# Editing a nanobody against a single-stranded DNA-binding protein

## The starting design

The target is a single-stranded DNA-binding protein from Chloroflexota, and the binder is a nanobody of 119 residues. Nothing here is measured: every structure and every effect on binding is a model's prediction.

Target sequence: MSLEMHVIGGYVGSDPETREVNGREEPQQVTSFSVAVNDSRRKDSPPTWYRVTAWNGLGNVVGQYVRKGDYVVVTADRLRVSTWEDRSGETRVTLELTASAVDFSANRRGETEAESEPKEEIPF

Starting binder: EVQLVESGGGLVQPGGSLRLSCAASGRTDSIIAFGWFRQAPGQEREFVALILVARGITDYSDSAKGRFTISRDNAKNTVYLQMNSLKPEDTGVYFCAAVTVEELNSWYWGQGTQVTVSS

Structure prediction before any mutation:
């Protein structure tokens, strides 16, 4: 018996996209988005990108409230690694998380923005 | 497909400055991040700087922090690397790179531009 838990925090790369997929008994909805995770402990490392999938009710909430550039914390109990061949013929991987929770309340700029300047660049 | 073309490399004295440019074309609306990497002869390609398209969030390697600045012109799909206080160890081929929403963790690469820092 195996147990795993994945928690990542990072910035959303593009607006979530929702699509309908055929389920066993009825259509289901899935919302997907990308998260860039930077590891400041590893010098000279670009971010690791995760593809996050949220189903049904959680997916609806994510699709409604999460936007590109937001900081999110994703909890998942499953990481799936799928492989594909890139443009040069090299094998690449997609890191896929199925979310059990998405926390998007950590708004670095939005809580009191009546007088704020939202266009500031933010380092990781 | 995405194509990236770098320019602005050259020979410069230690302590000098250079500004690299990278023009993106093709499916540029799929790009979610740009980066700069560099490679010295006999070395692995090394991360230098990153800019996320969303909100212009940036990150730098330790060797670049404080000396280099990545920036982007949204209207032209052009990314820049301003390099100040250059040192001989900055010598190498500098590559512009991009990540698309469809192909996470897989970089598109330019052809590279040579930067040489020597007395």
């Amino acid at each position: 018996m195996s147990l795993e838990m994945h928690v990542i925090g990072g910035y959303v790369g593009s607006d979530p996209e929702t699509r309908e997929v055929n389920g066993r008994e009825e259509p289901q909805q899935v919302t997907s988005f990308s998260v860039a995770v930077n590891d400041s402990r590893r010098k000279d490392s670009p971010p690791t990108w995760y593809r996050v999938t949220a189903w049904n009710g959680l997916g609806n909430v994510v699709g409604q409230y999460v936007r590109k550039g937001d900081y999110v914390v994703v909890t998942a109990d499953r990481l799936r690694v799928s492989t594909w061949e890139d443009r040069s013929g090299e094998t690449r991987v997609t890191l896929e998380l199925t979310a059990s929770a998405v926390d998007f309340s950590a708004n670095r700029r939005g809580e009191t923005e009546a007088e704020s300047e939202p266009k500031e660049e933010i380092p990781f | 497909e995405v194509q990236l073309v770098e320019s602005g490399g050259g020979l410069v004295q230690p302590g000098g400055s250079l500004r690299l440019s990278c023009a993106a074309s093709g499916r540029t609306d799929s790009i979610i991040a740009f980066g700069w990497f560099r490679q010295a002869p006999g070395q692995e390609r090394e991360f230098v700087a990153l800019i996320l398209v969303a909100r212009g969030i940036t990150d730098y390697s330790d060797s670049a922090k404080g000396r280099f600045t990545i920036s982007r012109d949204n209207a032209k799909n052009t990314v820049y690397l301003q390099m100040n206080s250059l040192k001989p160890e900055d010598t190498g081929v500098y590559f512009c790179a991009a990540v698309t929403v469809e192909e996470l963790n897989s970089w598109y690469w330019g052809q590279g531009t040579q930067v040489t820092v020597s007395s």

Residues are numbered sequentially along each chain, without an antibody numbering scheme. The binder's CDR1 and CDR3 meet a target strand bearing W49 and R51, and CDR3 also reaches target W84 and R87. CDR2 lies against target Y11 and K68 to D70, while the framework touches the target loop from K43 to P46.

Each design is compared with the reference, the best design so far. Edits belong to the binder and come in groups, so their individual effects can only be inferred.

## Design 1: E102Y + E103Q + L104V

With E102Y + E103Q + L104V, predicted affinity is sharply down. The model cannot place this variant reliably. In the reference, CDR3 residue E102 only grazes the target, but E103 forms a salt bridge with target R87 and L104 rests against target S34, W49 and R51. Glutamine removes the charge and valine shortens the reach, either of which could matter.

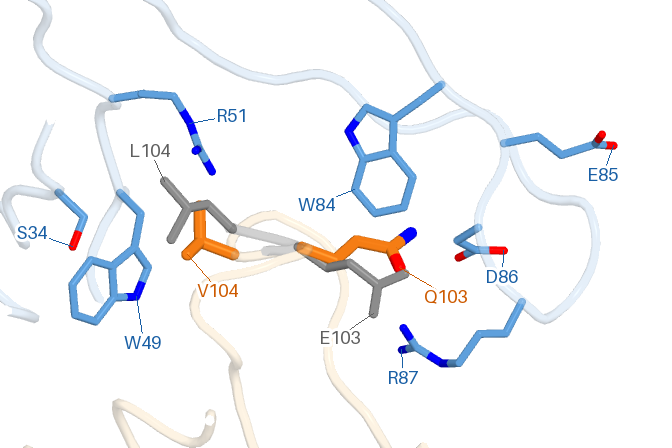
L104V and E103Q laid onto the earlier pose near target W49, R51, W84 and R87, with old side chains gray, new ones orange and target residues blue. In every panel, a dashed line is a polar contact in that particular model; the text counts only contacts that most of the models share.

## Design 2: I32V + L50I + W107H

Given I32V + L50I + W107H, the binder is predicted to bind worse. V32 in CDR1 still touches target G13 and W49, and I50 in CDR2 keeps target P47. The clearest change is in CDR3, where W107 covers target P46 and makes a backbone hydrogen bond to target R87. The smaller histidine keeps neither, a plausible cause of the decline.

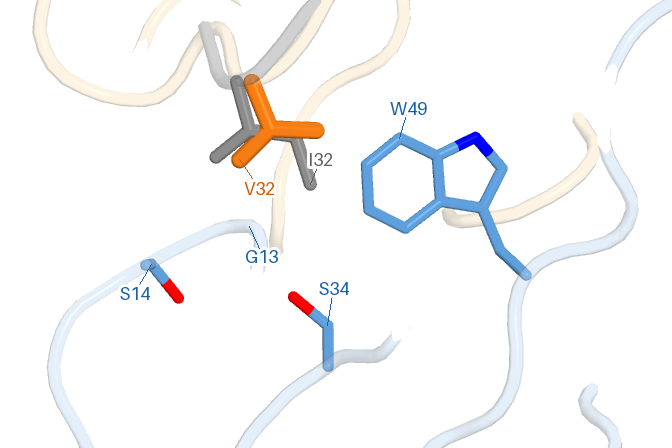
I32V beside target G13, S14, S34 and W49.

## Design 3: G56Y + D59N + S106F

The thing to know about G56Y + D59N + S106F is that it leaves predicted binding about the same. In CDR2, Y56 finds target K119, while N59 trades a hydrogen bond to target N38 for contact with target F124. In CDR3, F106 spreads over target W84, D86 and R92, but the serine's hydrogen bond and E103's salt bridge to target R87 disappear. Gains and losses may cancel.

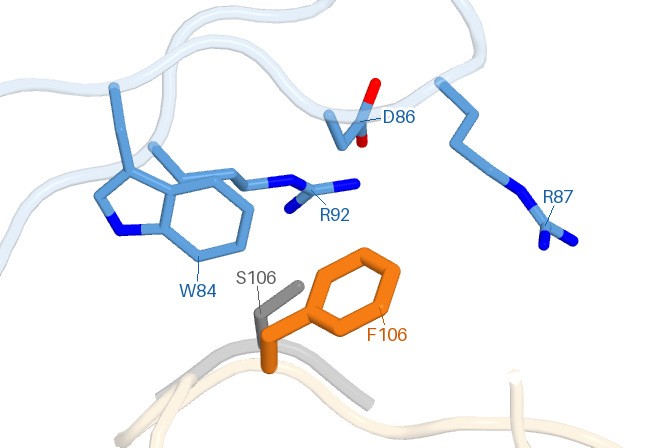
S106F among target W84, D86, R87 and R92.

## Design 4: L50F + L104H

If L50F + L104H is introduced, binding is expected to weaken greatly. No dependable pose emerges. Phenylalanine may crowd target P47, and a polar histidine ring may fit poorly where leucine meets target W49.

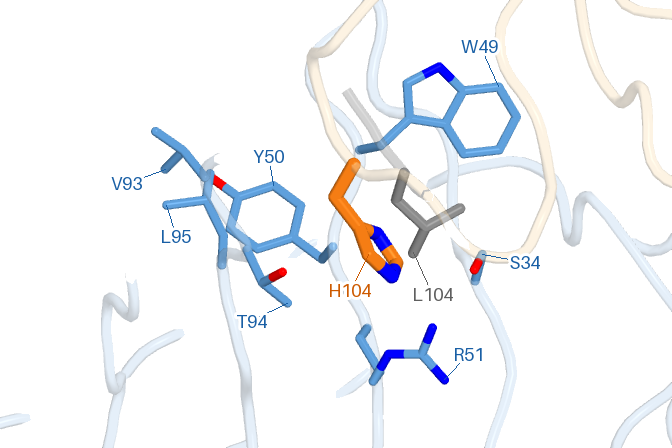
L104H near target S34, W49 and R51.

## Design 5: I32P + S106A

The binder is modified through I32P + S106A, and its predicted affinity falls steeply. Its placement becomes uncertain. Proline could distort CDR1 where it meets target G13 and W49, and alanine lacks the hydroxyl that serine offers target R87.

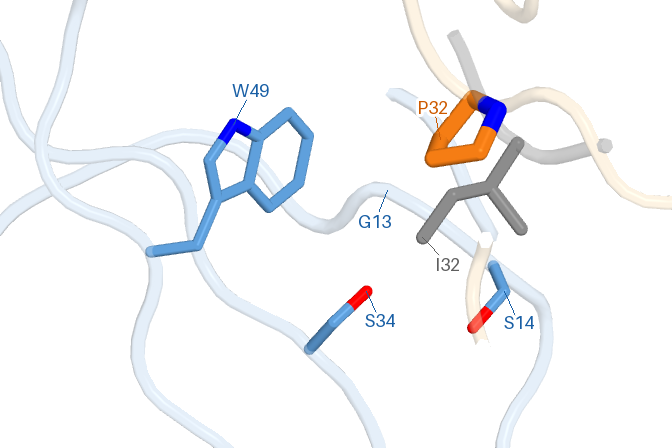
I32P next to target G13 and W49.

## Design 6: R55N + V101P + S106D

The R55N + V101P + S106D variant is expected to bind about as strongly as the reference. In CDR2, N55 exchanges a salt bridge with target D70 for a hydrogen bond to the backbone of target G69. In CDR3, P101 preserves the backbone hydrogen bond to target R51, as proline still has a carbonyl to offer. D106 leaves target W84 and R87 for R92, and E103 loses its salt bridge. Those charge pairs therefore appear dispensable here.

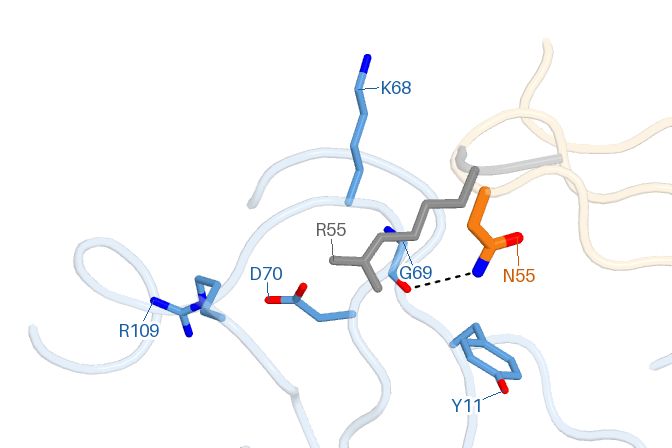
R55N near target K68, G69 and D70.

## Design 7: D59P + L104I

For D59P + L104I, computed affinity is far down. The model settles on no clear arrangement. Proline cannot reproduce D59's side-chain hydrogen bond to target N38. Isoleucine is as hydrophobic as leucine but branches nearer the backbone, so shape may count beside target W49.

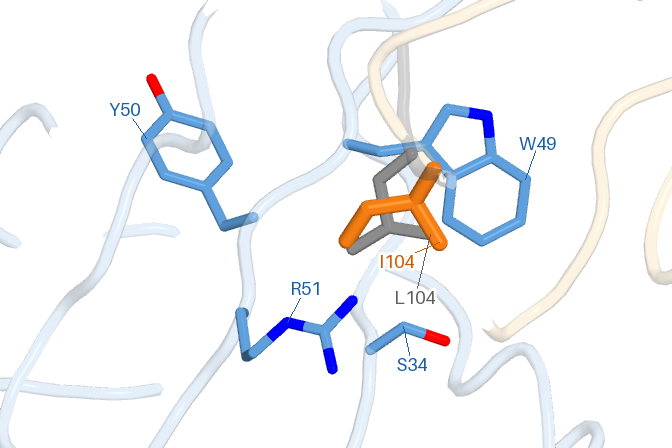
L104I laid onto the earlier pose by target S34, W49 and R51.

## Design 8: A33W + D59T

If the binder is given A33W + D59T, it is predicted to bind much worse. The docking is again unreliable. A33 in CDR1 just brushes target W49, and there may be no room for tryptophan. Threonine may also disturb the bond from position 59 to target N38.

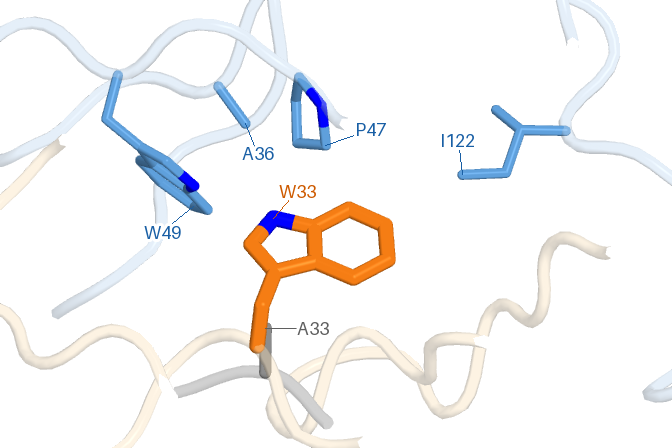
A33W near target A36, P47 and W49.

## Design 9: L52Y + S106Y

What matters about L52Y + S106Y is that it strengthens the predicted interaction. In CDR2, Y52 keeps leucine's contacts with target Y11 and W49 and adds A36. Y106 gives up the hydrogen bond to target R87 but lies across target W84, D86 and R92. Broad rings plausibly suit these aromatic and long side chains. F106 makes similar contacts in design 3 without a net gain, though its companion edits differ, so neither tyrosine can take sole credit. Both carry forward in the new reference.

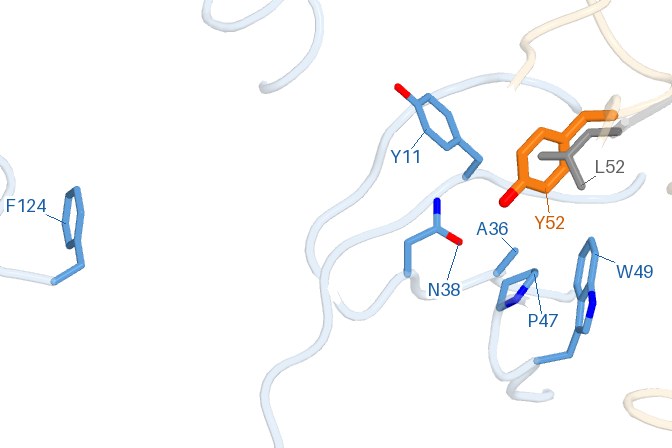
L52Y among target Y11, A36, P47 and W49.

## Design 10: L104Q + Y106E + Y108Q

If L104Q + Y106E + Y108Q is introduced, modelled binding weakens greatly. No trustworthy complex results. These CDR3 edits put a polar amide beside target W49, remove the ring lying on target R92, and replace the tyrosine that hydrogen-bonds to target R87. Much nonpolar surface goes at once.

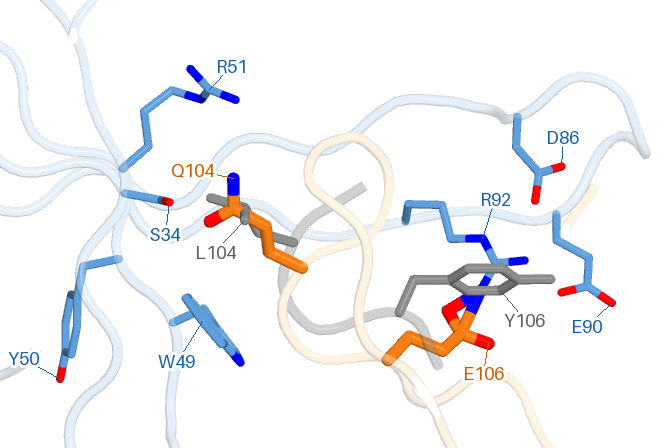
L104Q and Y106E near target W49, R51, D86 and R92.

## Design 11: I32L + N105P

Through I32L + N105P, the binder's predicted affinity drops a long way. Its position is left unresolved. N105 in CDR3 both touches target W49 and hydrogen-bonds to its backbone, and proline has no hydrogen to donate. Leucine at 32 may also fit differently against target G13 and W49.

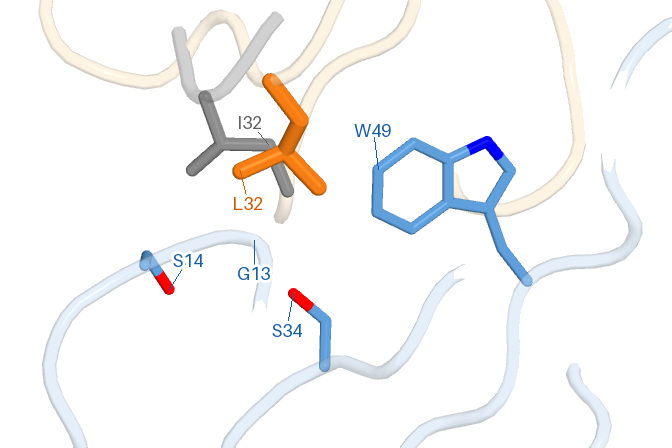
I32L alongside target G13 and W49.

## Design 12: Y52E + E102I + Y108R

The Y52E + E102I + Y108R variant is predicted to bind far less strongly. E52 loses target W49 and only skims target Y11, A36 and N38, while I102 makes little contact. R108 replaces a hydrogen bond to target R87 with a nearby like charge. Binder F37 and I57 also lose their partners, target P46 and Y11. Lost packing and repulsion probably combine.

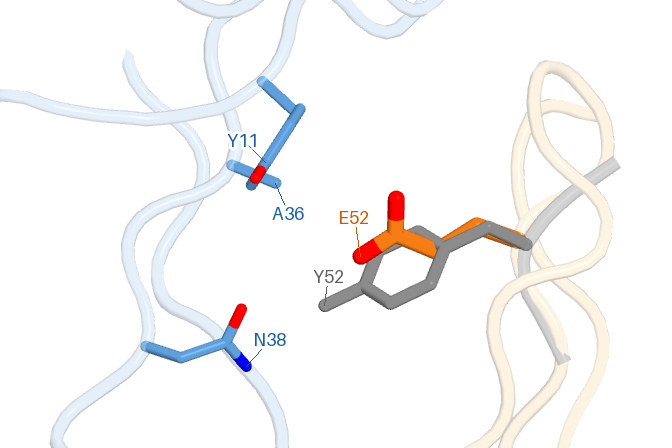
Y52E near target Y11, A36 and N38, with the old binder laid onto the new pose.

## Design 13: I57V + E103D + N105K

With I57V + E103D + N105K, expected affinity is steeply down. The model cannot seat the binder with any certainty. The shorter V57 and D103 may fall short of target Y11 and W84, respectively. Lysine puts a long, charged chain where a compact amide meets the backbone of target W49.

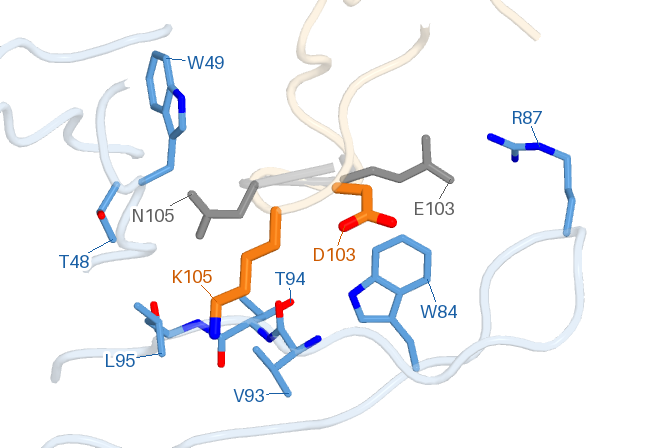
N105K and E103D laid onto the earlier pose near target W49, W84 and R87.

## Design 14: F34Y + R55N + V101P

Given F34Y + R55N + V101P, the binder is predicted to bind better. As in design 6, N55 bonds to the backbone of target G69 in place of the salt bridge, and P101 keeps its bond to target R51. Position 34 in CDR1 has no steady target contact before or after.

Elsewhere, Y106 gains a hydrogen bond to the backbone of target V93, and binder K65 no longer sits near the like charge of target K43. The benefit may be indirect, perhaps from proline stiffening CDR3, but no edit is isolated. All three join the reference.

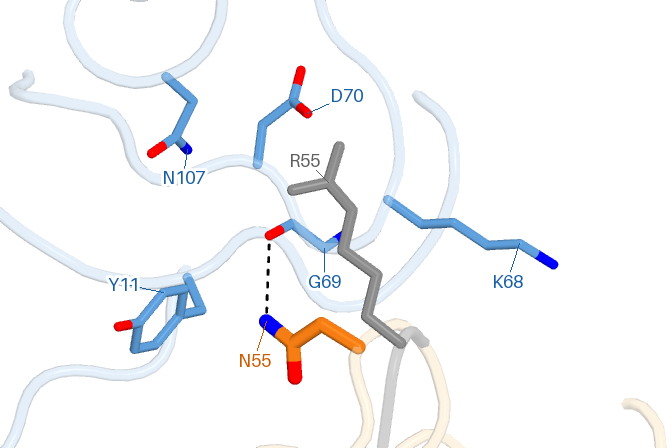
R55N beside target Y11, K68, G69 and D70.

## Design 15: I32K + L50V

The thing to know about I32K + L50V is that it greatly weakens the predicted interaction. No convincing binding mode appears. Lysine brings charge to a nonpolar contact with target G13 and W49, and valine may be too short for target P47.

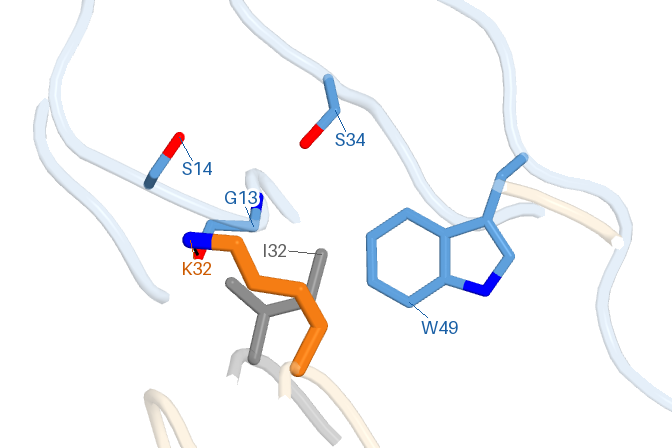
I32K by target G13, S14 and W49.

## Design 16: V99L + Y106L

If V99L + Y106L is introduced, binding is expected to become much weaker. L99 in CDR3 still touches target W49, although its extra bulk may be unwelcome. L106 keeps target R92 but loses both the packing and the hydrogen bond with target V93, suggesting that hydrophobicity alone cannot replace tyrosine here. Binder D62 also loses a backbone hydrogen bond to target D44.

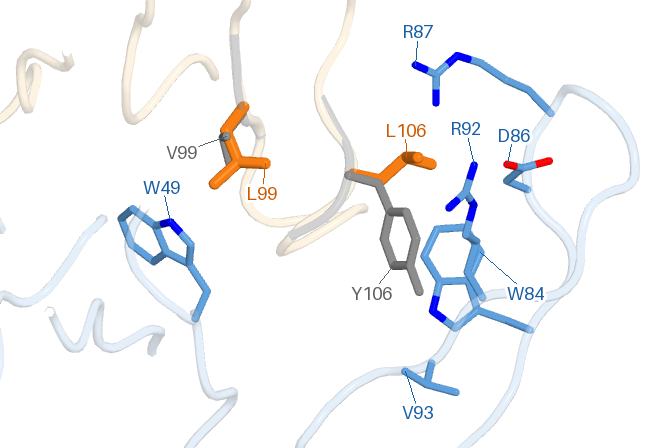
Y106L and V99L near target W49, W84, R92 and V93.

## The final design

The best overall is design 14, carrying F34Y + L52Y + R55N + V101P + S106Y. It is predicted to bind far better than the starting design, with a confidently modelled interface.

Final binder: EVQLVESGGGLVQPGGSLRLSCAASGRTDSIIAYGWFRQAPGQEREFVALIYVANGITDYSDSAKGRFTISRDNAKNTVYLQMNSLKPEDTGVYFCAAVTPEELNYWYWGQGTQVTVSS

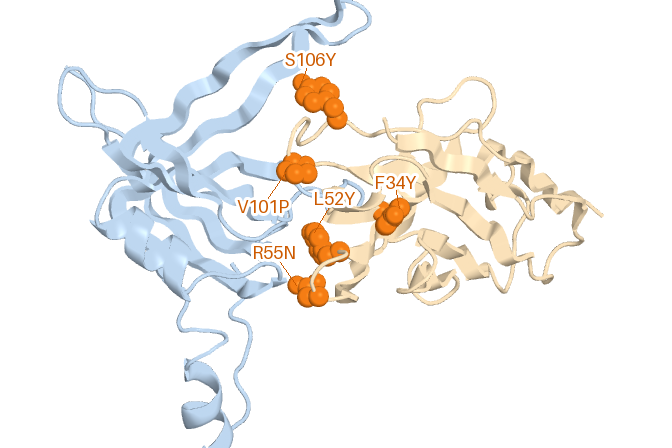
The final complex, with the target pale blue, the binder pale orange and side chains that differ from the start as orange spheres.

## What this target wants

The predictions favor close packing around target W49, supplied by binder I32, Y52, V99, L104 and N105. They favor keeping isoleucine at 32, leucine at 104 and a compact hydrogen-bonding amide at 105, with L50 against target P47. Every design altering one of those four fares worse, even with conservative replacements, though always alongside other edits. Aromatic binder residues F37, F47 and W107 cover target P46.

The favored additions include tyrosine at 52, spanning target Y11, A36, P47 and W49, and tyrosine at 106, offering a ring and a hydrogen bond at target R92 and V93. N55 and P101 bond to target G69 and R51, and the starting salt bridges appear optional.

The predictions discourage charge at binder positions 32, 52 and 105, proline at 32 or 105, bulk at 33, and a positive side chain facing target R87.